# Designing a nanobody against CutA

The target is the divalent-cation tolerance protein CutA from Sphingomonas sp. Leaf33: MATIALVHVTFADAAEAERIGSTMIAERLAACVAIHPPCRSIYRWAGKVERGQEVPATFKTAGMRAERLRAAILRLHSFELPVIETVIAEVDAAVERWVGEAIS

The starting binder is a nanobody (VHH): QVQLVESGGGLVQAGGSLRLSCAASGIDLRIYLMAWYRQDPGKQRALVARILDEEYTTYDDSVKGRFTISRDNAKNTVHLQMNSLKPEDTAVYYCNAFFIKDLEDYWGQGTQVTVSS

The site includes two helical stretches of the target, A15 to E27 and R68 to L76, with neighbouring loop residues. Numbering is sequential along each chain. Every structure and outcome here is computed, not measured. Each step makes replacements in the parent, the best binder so far, and is compared with it.

## Step 1: L52Q/F98W

The binder's L52, in CDR2, packs against target R19, while F98, in CDR3, lies against target R75. What happens with a polar amide at one position and a larger ring at the other?

The variant scores far below the parent and has no reliable pose. Arginine's hydrocarbon stem may prefer leucine, or tryptophan may be too bulky.

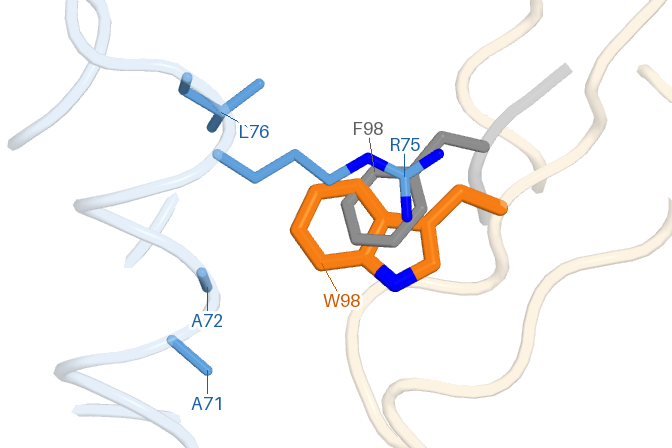
F98W near target A71, A72, R75 and L76, with the old side chain gray, the new one orange and target residues blue. Here and below, any dashes link polar atoms that lie close in one sampled model; the discussion ignores those that don't recur across predictions.

## Step 2: Y56A/D105W

Binder Y56, in CDR2, covers target E16, R19 and I20 and hydrogen-bonds to the target's L76 backbone. D105, in CDR3, forms a salt bridge with target R75. How do alanine and tryptophan compare?

They are predicted to diminish binding sharply, and the pose becomes uncertain. Alanine offers little packing surface and tryptophan has no charge, so either could be responsible.

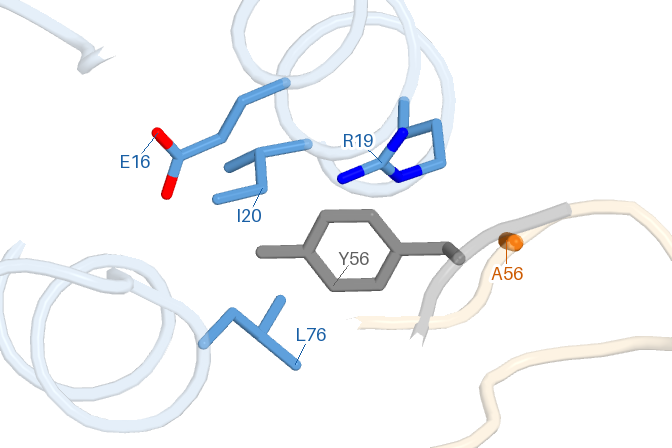
Y56A near target E16, R19, I20 and L76.

## Step 3: E55D/Y56A

Binder E55, in CDR2, makes a salt bridge with target R19. What if it is shortened while Y56 loses its ring?

This pair comes out far behind in the prediction, with no dependable pose. Aspartate keeps the charge, making alanine the likelier cause.

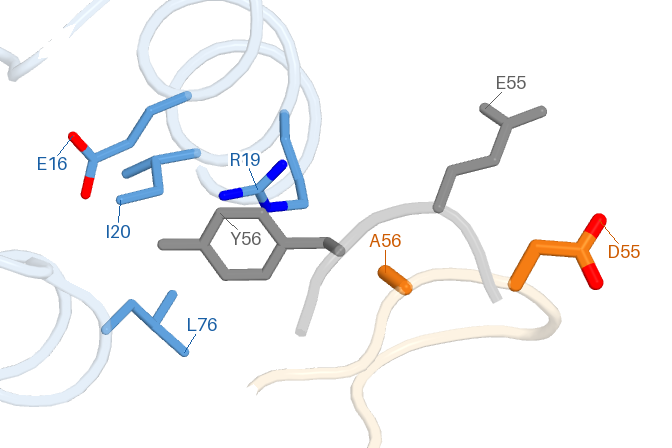
Y56A and E55D near target E16, R19, I20 and L76.

## Step 4: L52M/I100L

Binder L52 rests on target R19, and I100, in CDR3, on target L76. Are similar hydrophobic residues interchangeable here?

The replacements are predicted to be deleterious, and no pose can be trusted. Shape may matter as well as hydrophobicity, since both alter side-chain branching.

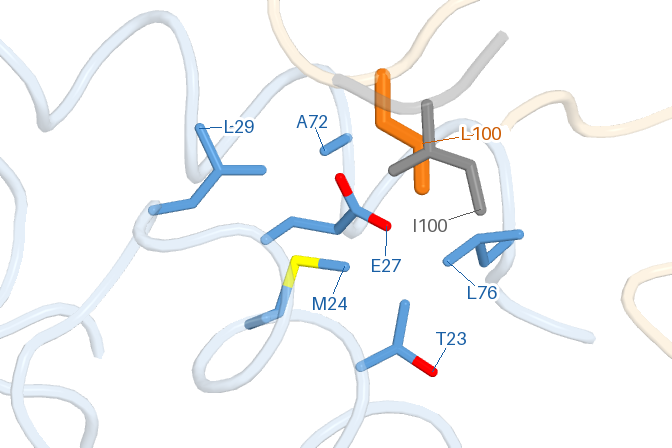
I100L near target T23, M24, E27, L29, A72 and L76.

## Step 5: I100Y/K101H

Beside the binder's I100, which meets target L76, K101 only grazes target E27 and R68. How do rings fare at both positions?

The variant scores below the parent. Crowding is plausible, but there is no settled pose to confirm it.

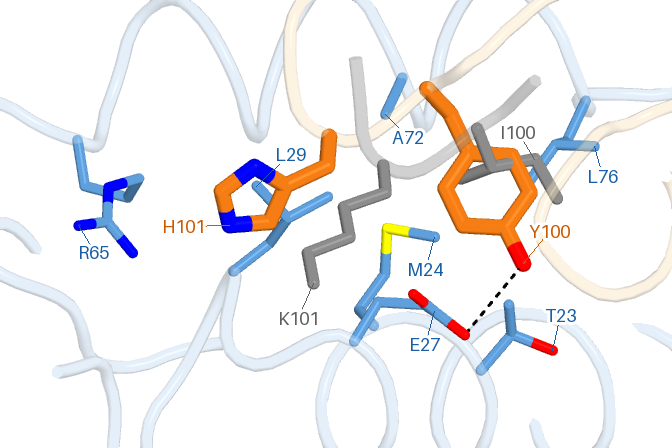
I100Y and K101H near target T23, M24, E27, L29, R65, A72 and L76.

## Step 6: L103D/D105N

In the binder's CDR3, L103 packs against target R68, A71 and A72, and D105 pairs with target R75. What follows from moving the negative charge to position 103?

Predicted binding falls steeply, and the binder's placement is unclear. Aspartate probably suits the two alanines poorly, while asparagine cannot form the salt bridge.

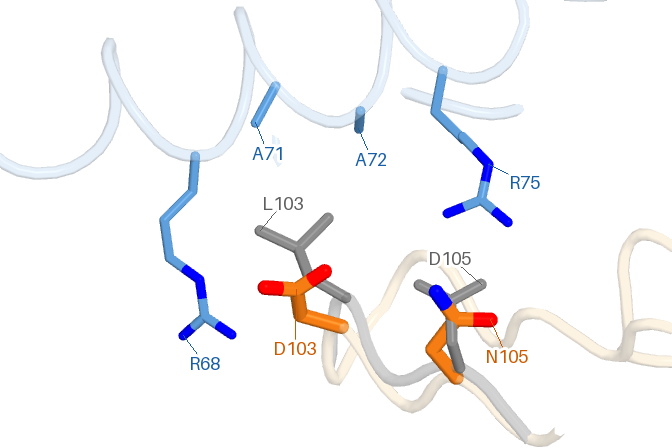
L103D and D105N, laid onto the parent's pose, near target R68, A71, A72 and R75.

## Step 7: R50Q/Y56K

Binder R50, in CDR2, packs against target L76 and hydrogen-bonds to the target backbone at R75, L76 and H77. Y56 covers target E16, R19 and I20. Can glutamine and lysine fill these roles?

The pair scores far below the parent, without a credible pose. Glutamine may not reach the backbone, and lysine would bring a positive charge near target R19.

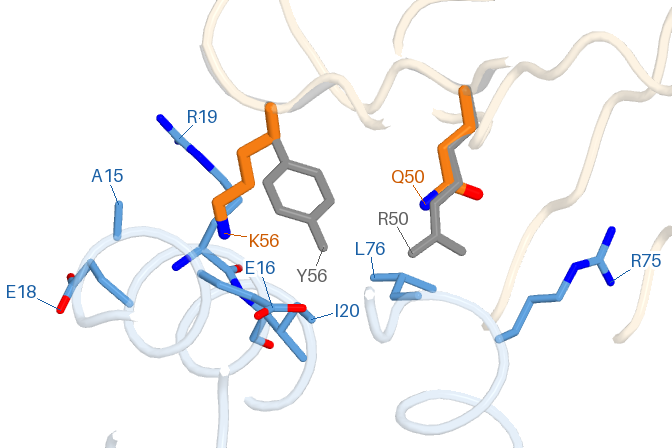
R50Q and Y56K, laid onto the parent's pose, near target A15, E16, E18, R19, I20, R75 and L76.

## Step 8: Y32N/K101A

Binder Y32, in CDR1, has no lasting target contact, and K101 just brushes target E27 and R68. What does shrinking both do?

It is predicted to boost binding, and this variant becomes the parent. N32 stays clear of the target, while binder A101 and I31 now pack against target E27 and binder L33 leaves target L76. Smaller residues may let the loops settle closer, though neither replacement can be credited alone.

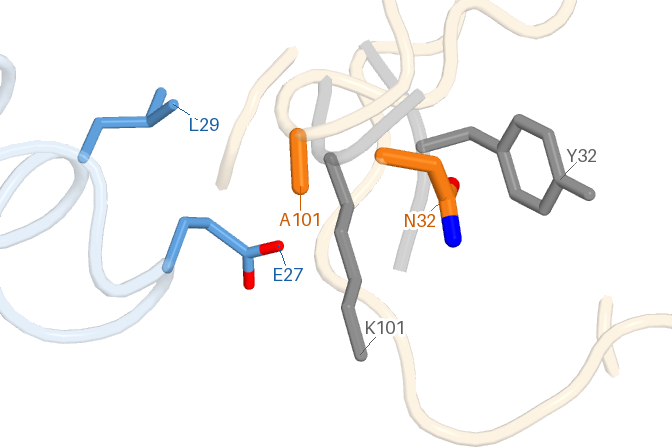
K101A and Y32N near target E27 and L29.

## Step 9: E55D/T57I

Binder E55 both packs against target R19 and pairs with its charge. T57, also in CDR2, makes no steady contact. Does a shorter acid with a more hydrophobic neighbour matter?

The combination is predicted to be neutral, so the parent stays. D55 keeps both interactions and I57 remains off the target, suggesting that either acid can serve.

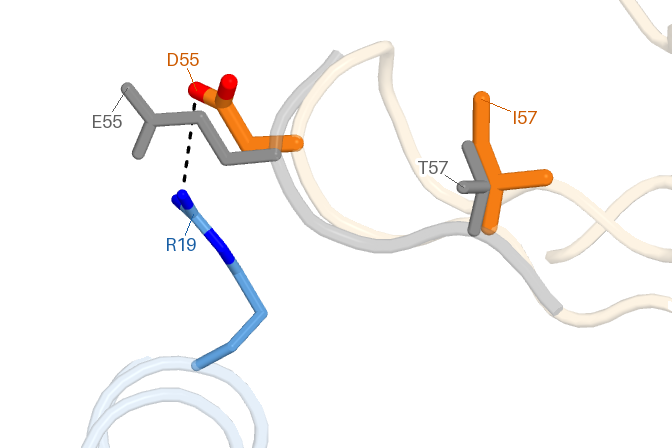
E55D and T57I near target R19.

## Step 10: E55D/D105Q

Binder E55 and D105 form salt bridges with target R19 and R75, respectively. What if the first is shortened and the second neutralized?

The variant comes out behind in the prediction. D55 keeps its bridge but loses packing, and Q105 hydrogen-bonds to and packs against R75. Binder L33 and I100 gain contact with target L76 and E27, respectively. Since E55D was tolerated in step 9, the missing charge at 105 is the likelier cost.

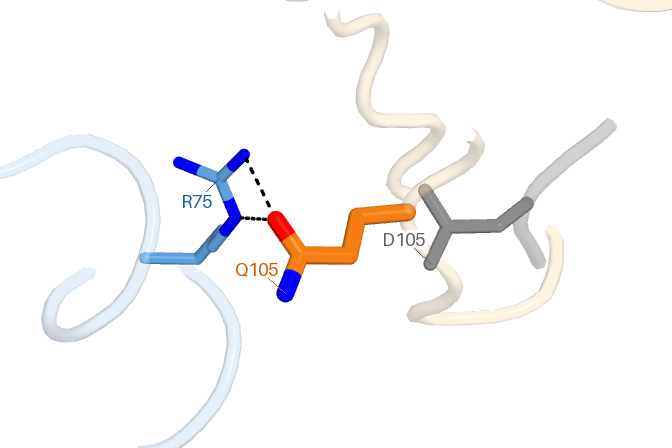
D105Q near target R75.

## Step 11: I31R/I100W

Binder I31, in CDR1, packs against target T23 and E27, and its backbone hydrogen-bonds to E27. I100 touches target L76. How do larger residues fare?

They are predicted to be strongly deleterious. R31 hardly reaches E27, while W100 spreads over target M24, E27, A72 and L76. Despite added packing by binder L33 and L52, binder R50 loses its hold on target L76 and H77. The large ring may displace the binder, so broader contact need not mean a better fit.

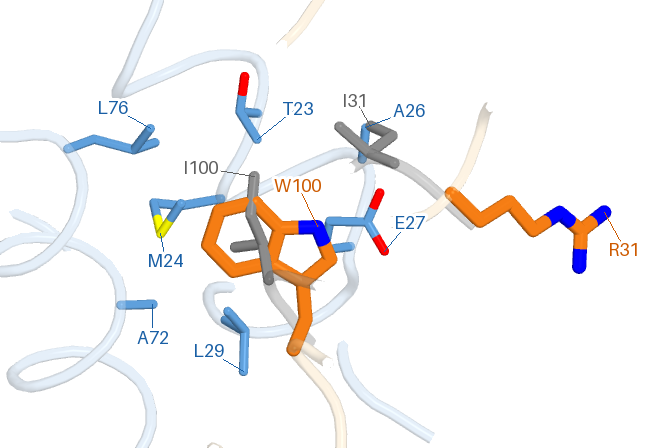
I100W and I31R near target T23, M24, A26, E27, L29, A72 and L76.

## Step 12: R30S/E55Q

Binder R30, in CDR1, has no steady partner, whereas E55 pairs with target R19. What is the effect of removing both charges?

The result scores below the parent. Neither new residue holds a target contact. Binder I100 replaces I31 and A101 against target E27, and binder L33 regains target L76. The lost salt bridge is a plausible cause.

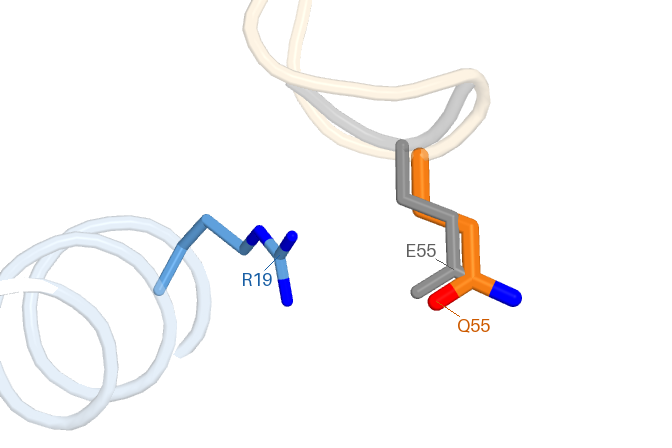
E55Q near target R19.

## Step 13: T57I/T58N

Neither of these binder threonines in CDR2 touches the target consistently. Does replacing them make a difference?

The pair is predicted to be beneficial and is carried forward. Both new residues also stay off the target, so contacts do not explain the gain.

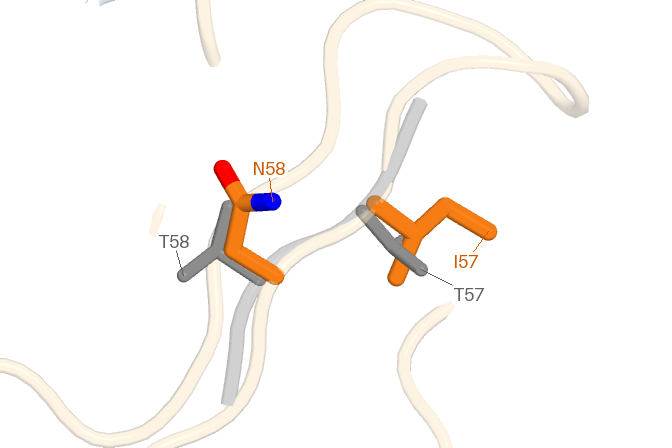
T58N and T57I, with no target residue close enough to be drawn.

## Step 14: L52W/L103P

Binder L52 now packs against target R19 and T23, and L103 against target R68, A71 and A72. What do tryptophan and proline do in their place?

They are predicted to diminish binding greatly. W52 adds target I20 and L76, but P103 retains only R68, and binder I31, R50 and E55 lose packing. The ring may crowd its neighbours, while proline leaves the alanines uncovered.

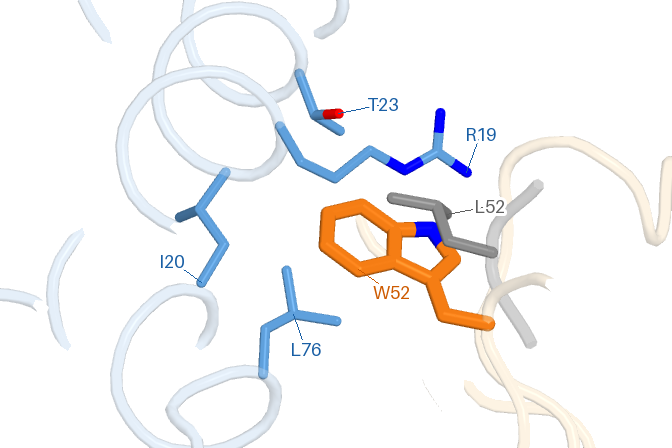
L52W near target R19, I20, T23 and L76.

## Step 15: L52M/A101L

Binder L52 sits against target R19 and T23, and A101 against target E27. How does lengthening both turn out?

The variant lands far behind in the prediction. M52 adds target L76, and L101 trades E27 packing for a backbone hydrogen bond to target R68. Binder R30 and N32 engage E27, but I31 and E55 lose packing, and binder R50 nears the like-charged target R75. The longer residues may shift the loops unfavorably.

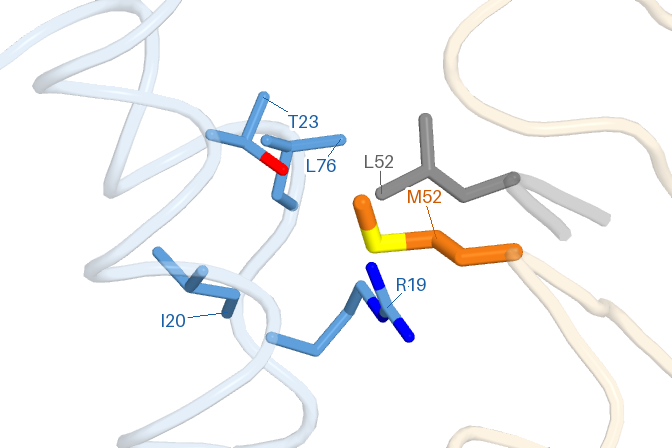
L52M near target R19, I20, T23 and L76.

## Step 16: Y56V/I100V

Binder Y56 packs against target E16, R19 and I20 and hydrogen-bonds to E16 and the L76 backbone. I100 rests on target L76. What happens with valine at both?

The variant scores above the parent and replaces it. V56 packs against target A15, E16 and R19, and V100 against target M24, E27 and L76. Binder L52 gains target I20, and D53 packs against R19. Compact, branched residues may allow closer seating. That apparently outweighs the loss of the tyrosine's hydrogen bonds, I31's packing and some R50 contacts, along with R50's approach to target R75.

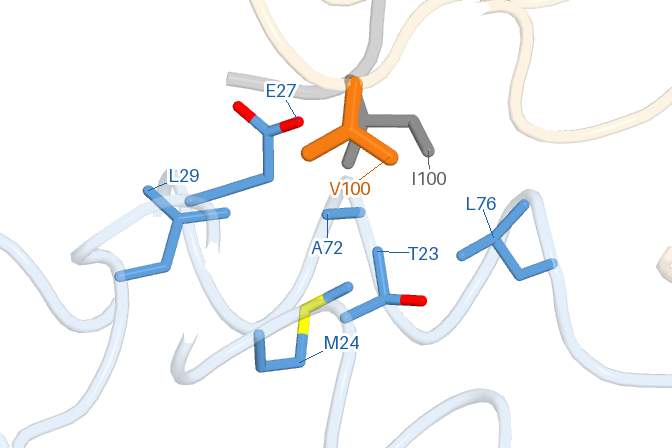
I100V near target T23, M24, E27, L29, A72 and L76.

## Step 17: L33K/L52I

Binder L33, in CDR1, packs against target L76, and L52 against target R19 and I20. How do lysine and isoleucine compare with these leucines?

They score far below the parent, leaving no reliable pose. A charge beside hydrophobic L76 is a likely penalty, though altered branching at 52 may contribute.

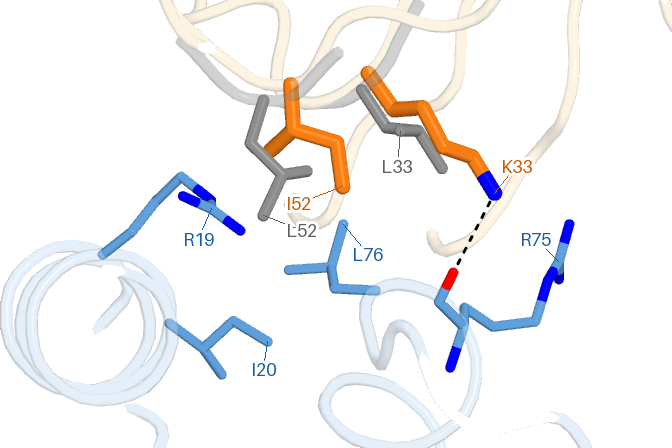
L52I and L33K near target R19, I20, R75 and L76.

## What this target wants from a binder

The best design comes from step 16 and carries Y32N/Y56V/T57I/T58N/I100V/K101A. It scores far above the start, with a confidently predicted interface.

Its sequence is: QVQLVESGGGLVQAGGSLRLSCAASGIDLRINLMAWYRQDPGKQRALVARILDEEVINYDDSVKGRFTISRDNAKNTVHLQMNSLKPEDTAVYYCNAFFVADLEDYWGQGTQVTVSS

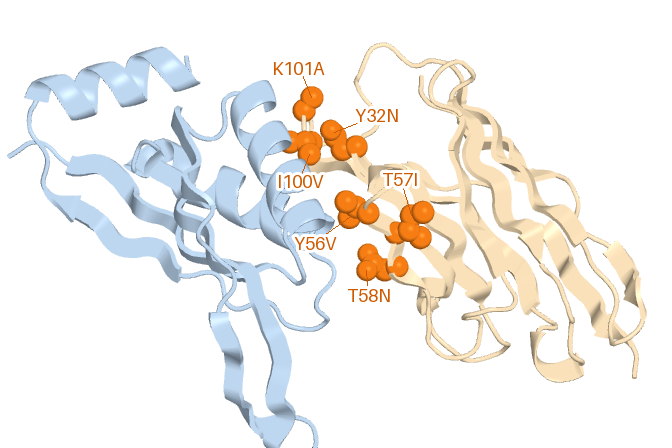
The whole final complex, with the target pale blue, the binder pale orange and side chains that differ from the start as orange spheres.

The predictions favor modest hydrophobic side chains on the target's helices: binder L33 and F98 at target L76, L52 at R19 and I20, V56 at A15, E16 and R19, V100 at M24, E27 and L76, and L103 at R68 and A72. A small residue appears to suit binder position 101.

They also favor acids facing the target's arginines, with binder D53 at R19 and D105 at R75, where binder N96 adds a hydrogen bond. An acid at binder position 55 seems useful in earlier parents, although it holds no steady contact in the final model. Binder R50 supplies hydrogen bonds to the target backbone at L76 and H77.

The predictions disfavor large rings at binder positions 52 and 100, alanine or lysine at 56, charges at 33 or 103, and loss of the acid at 105. Every variant that replaces L52 comes out behind. Because all replacements were made in pairs, these preferences for individual positions remain inferences.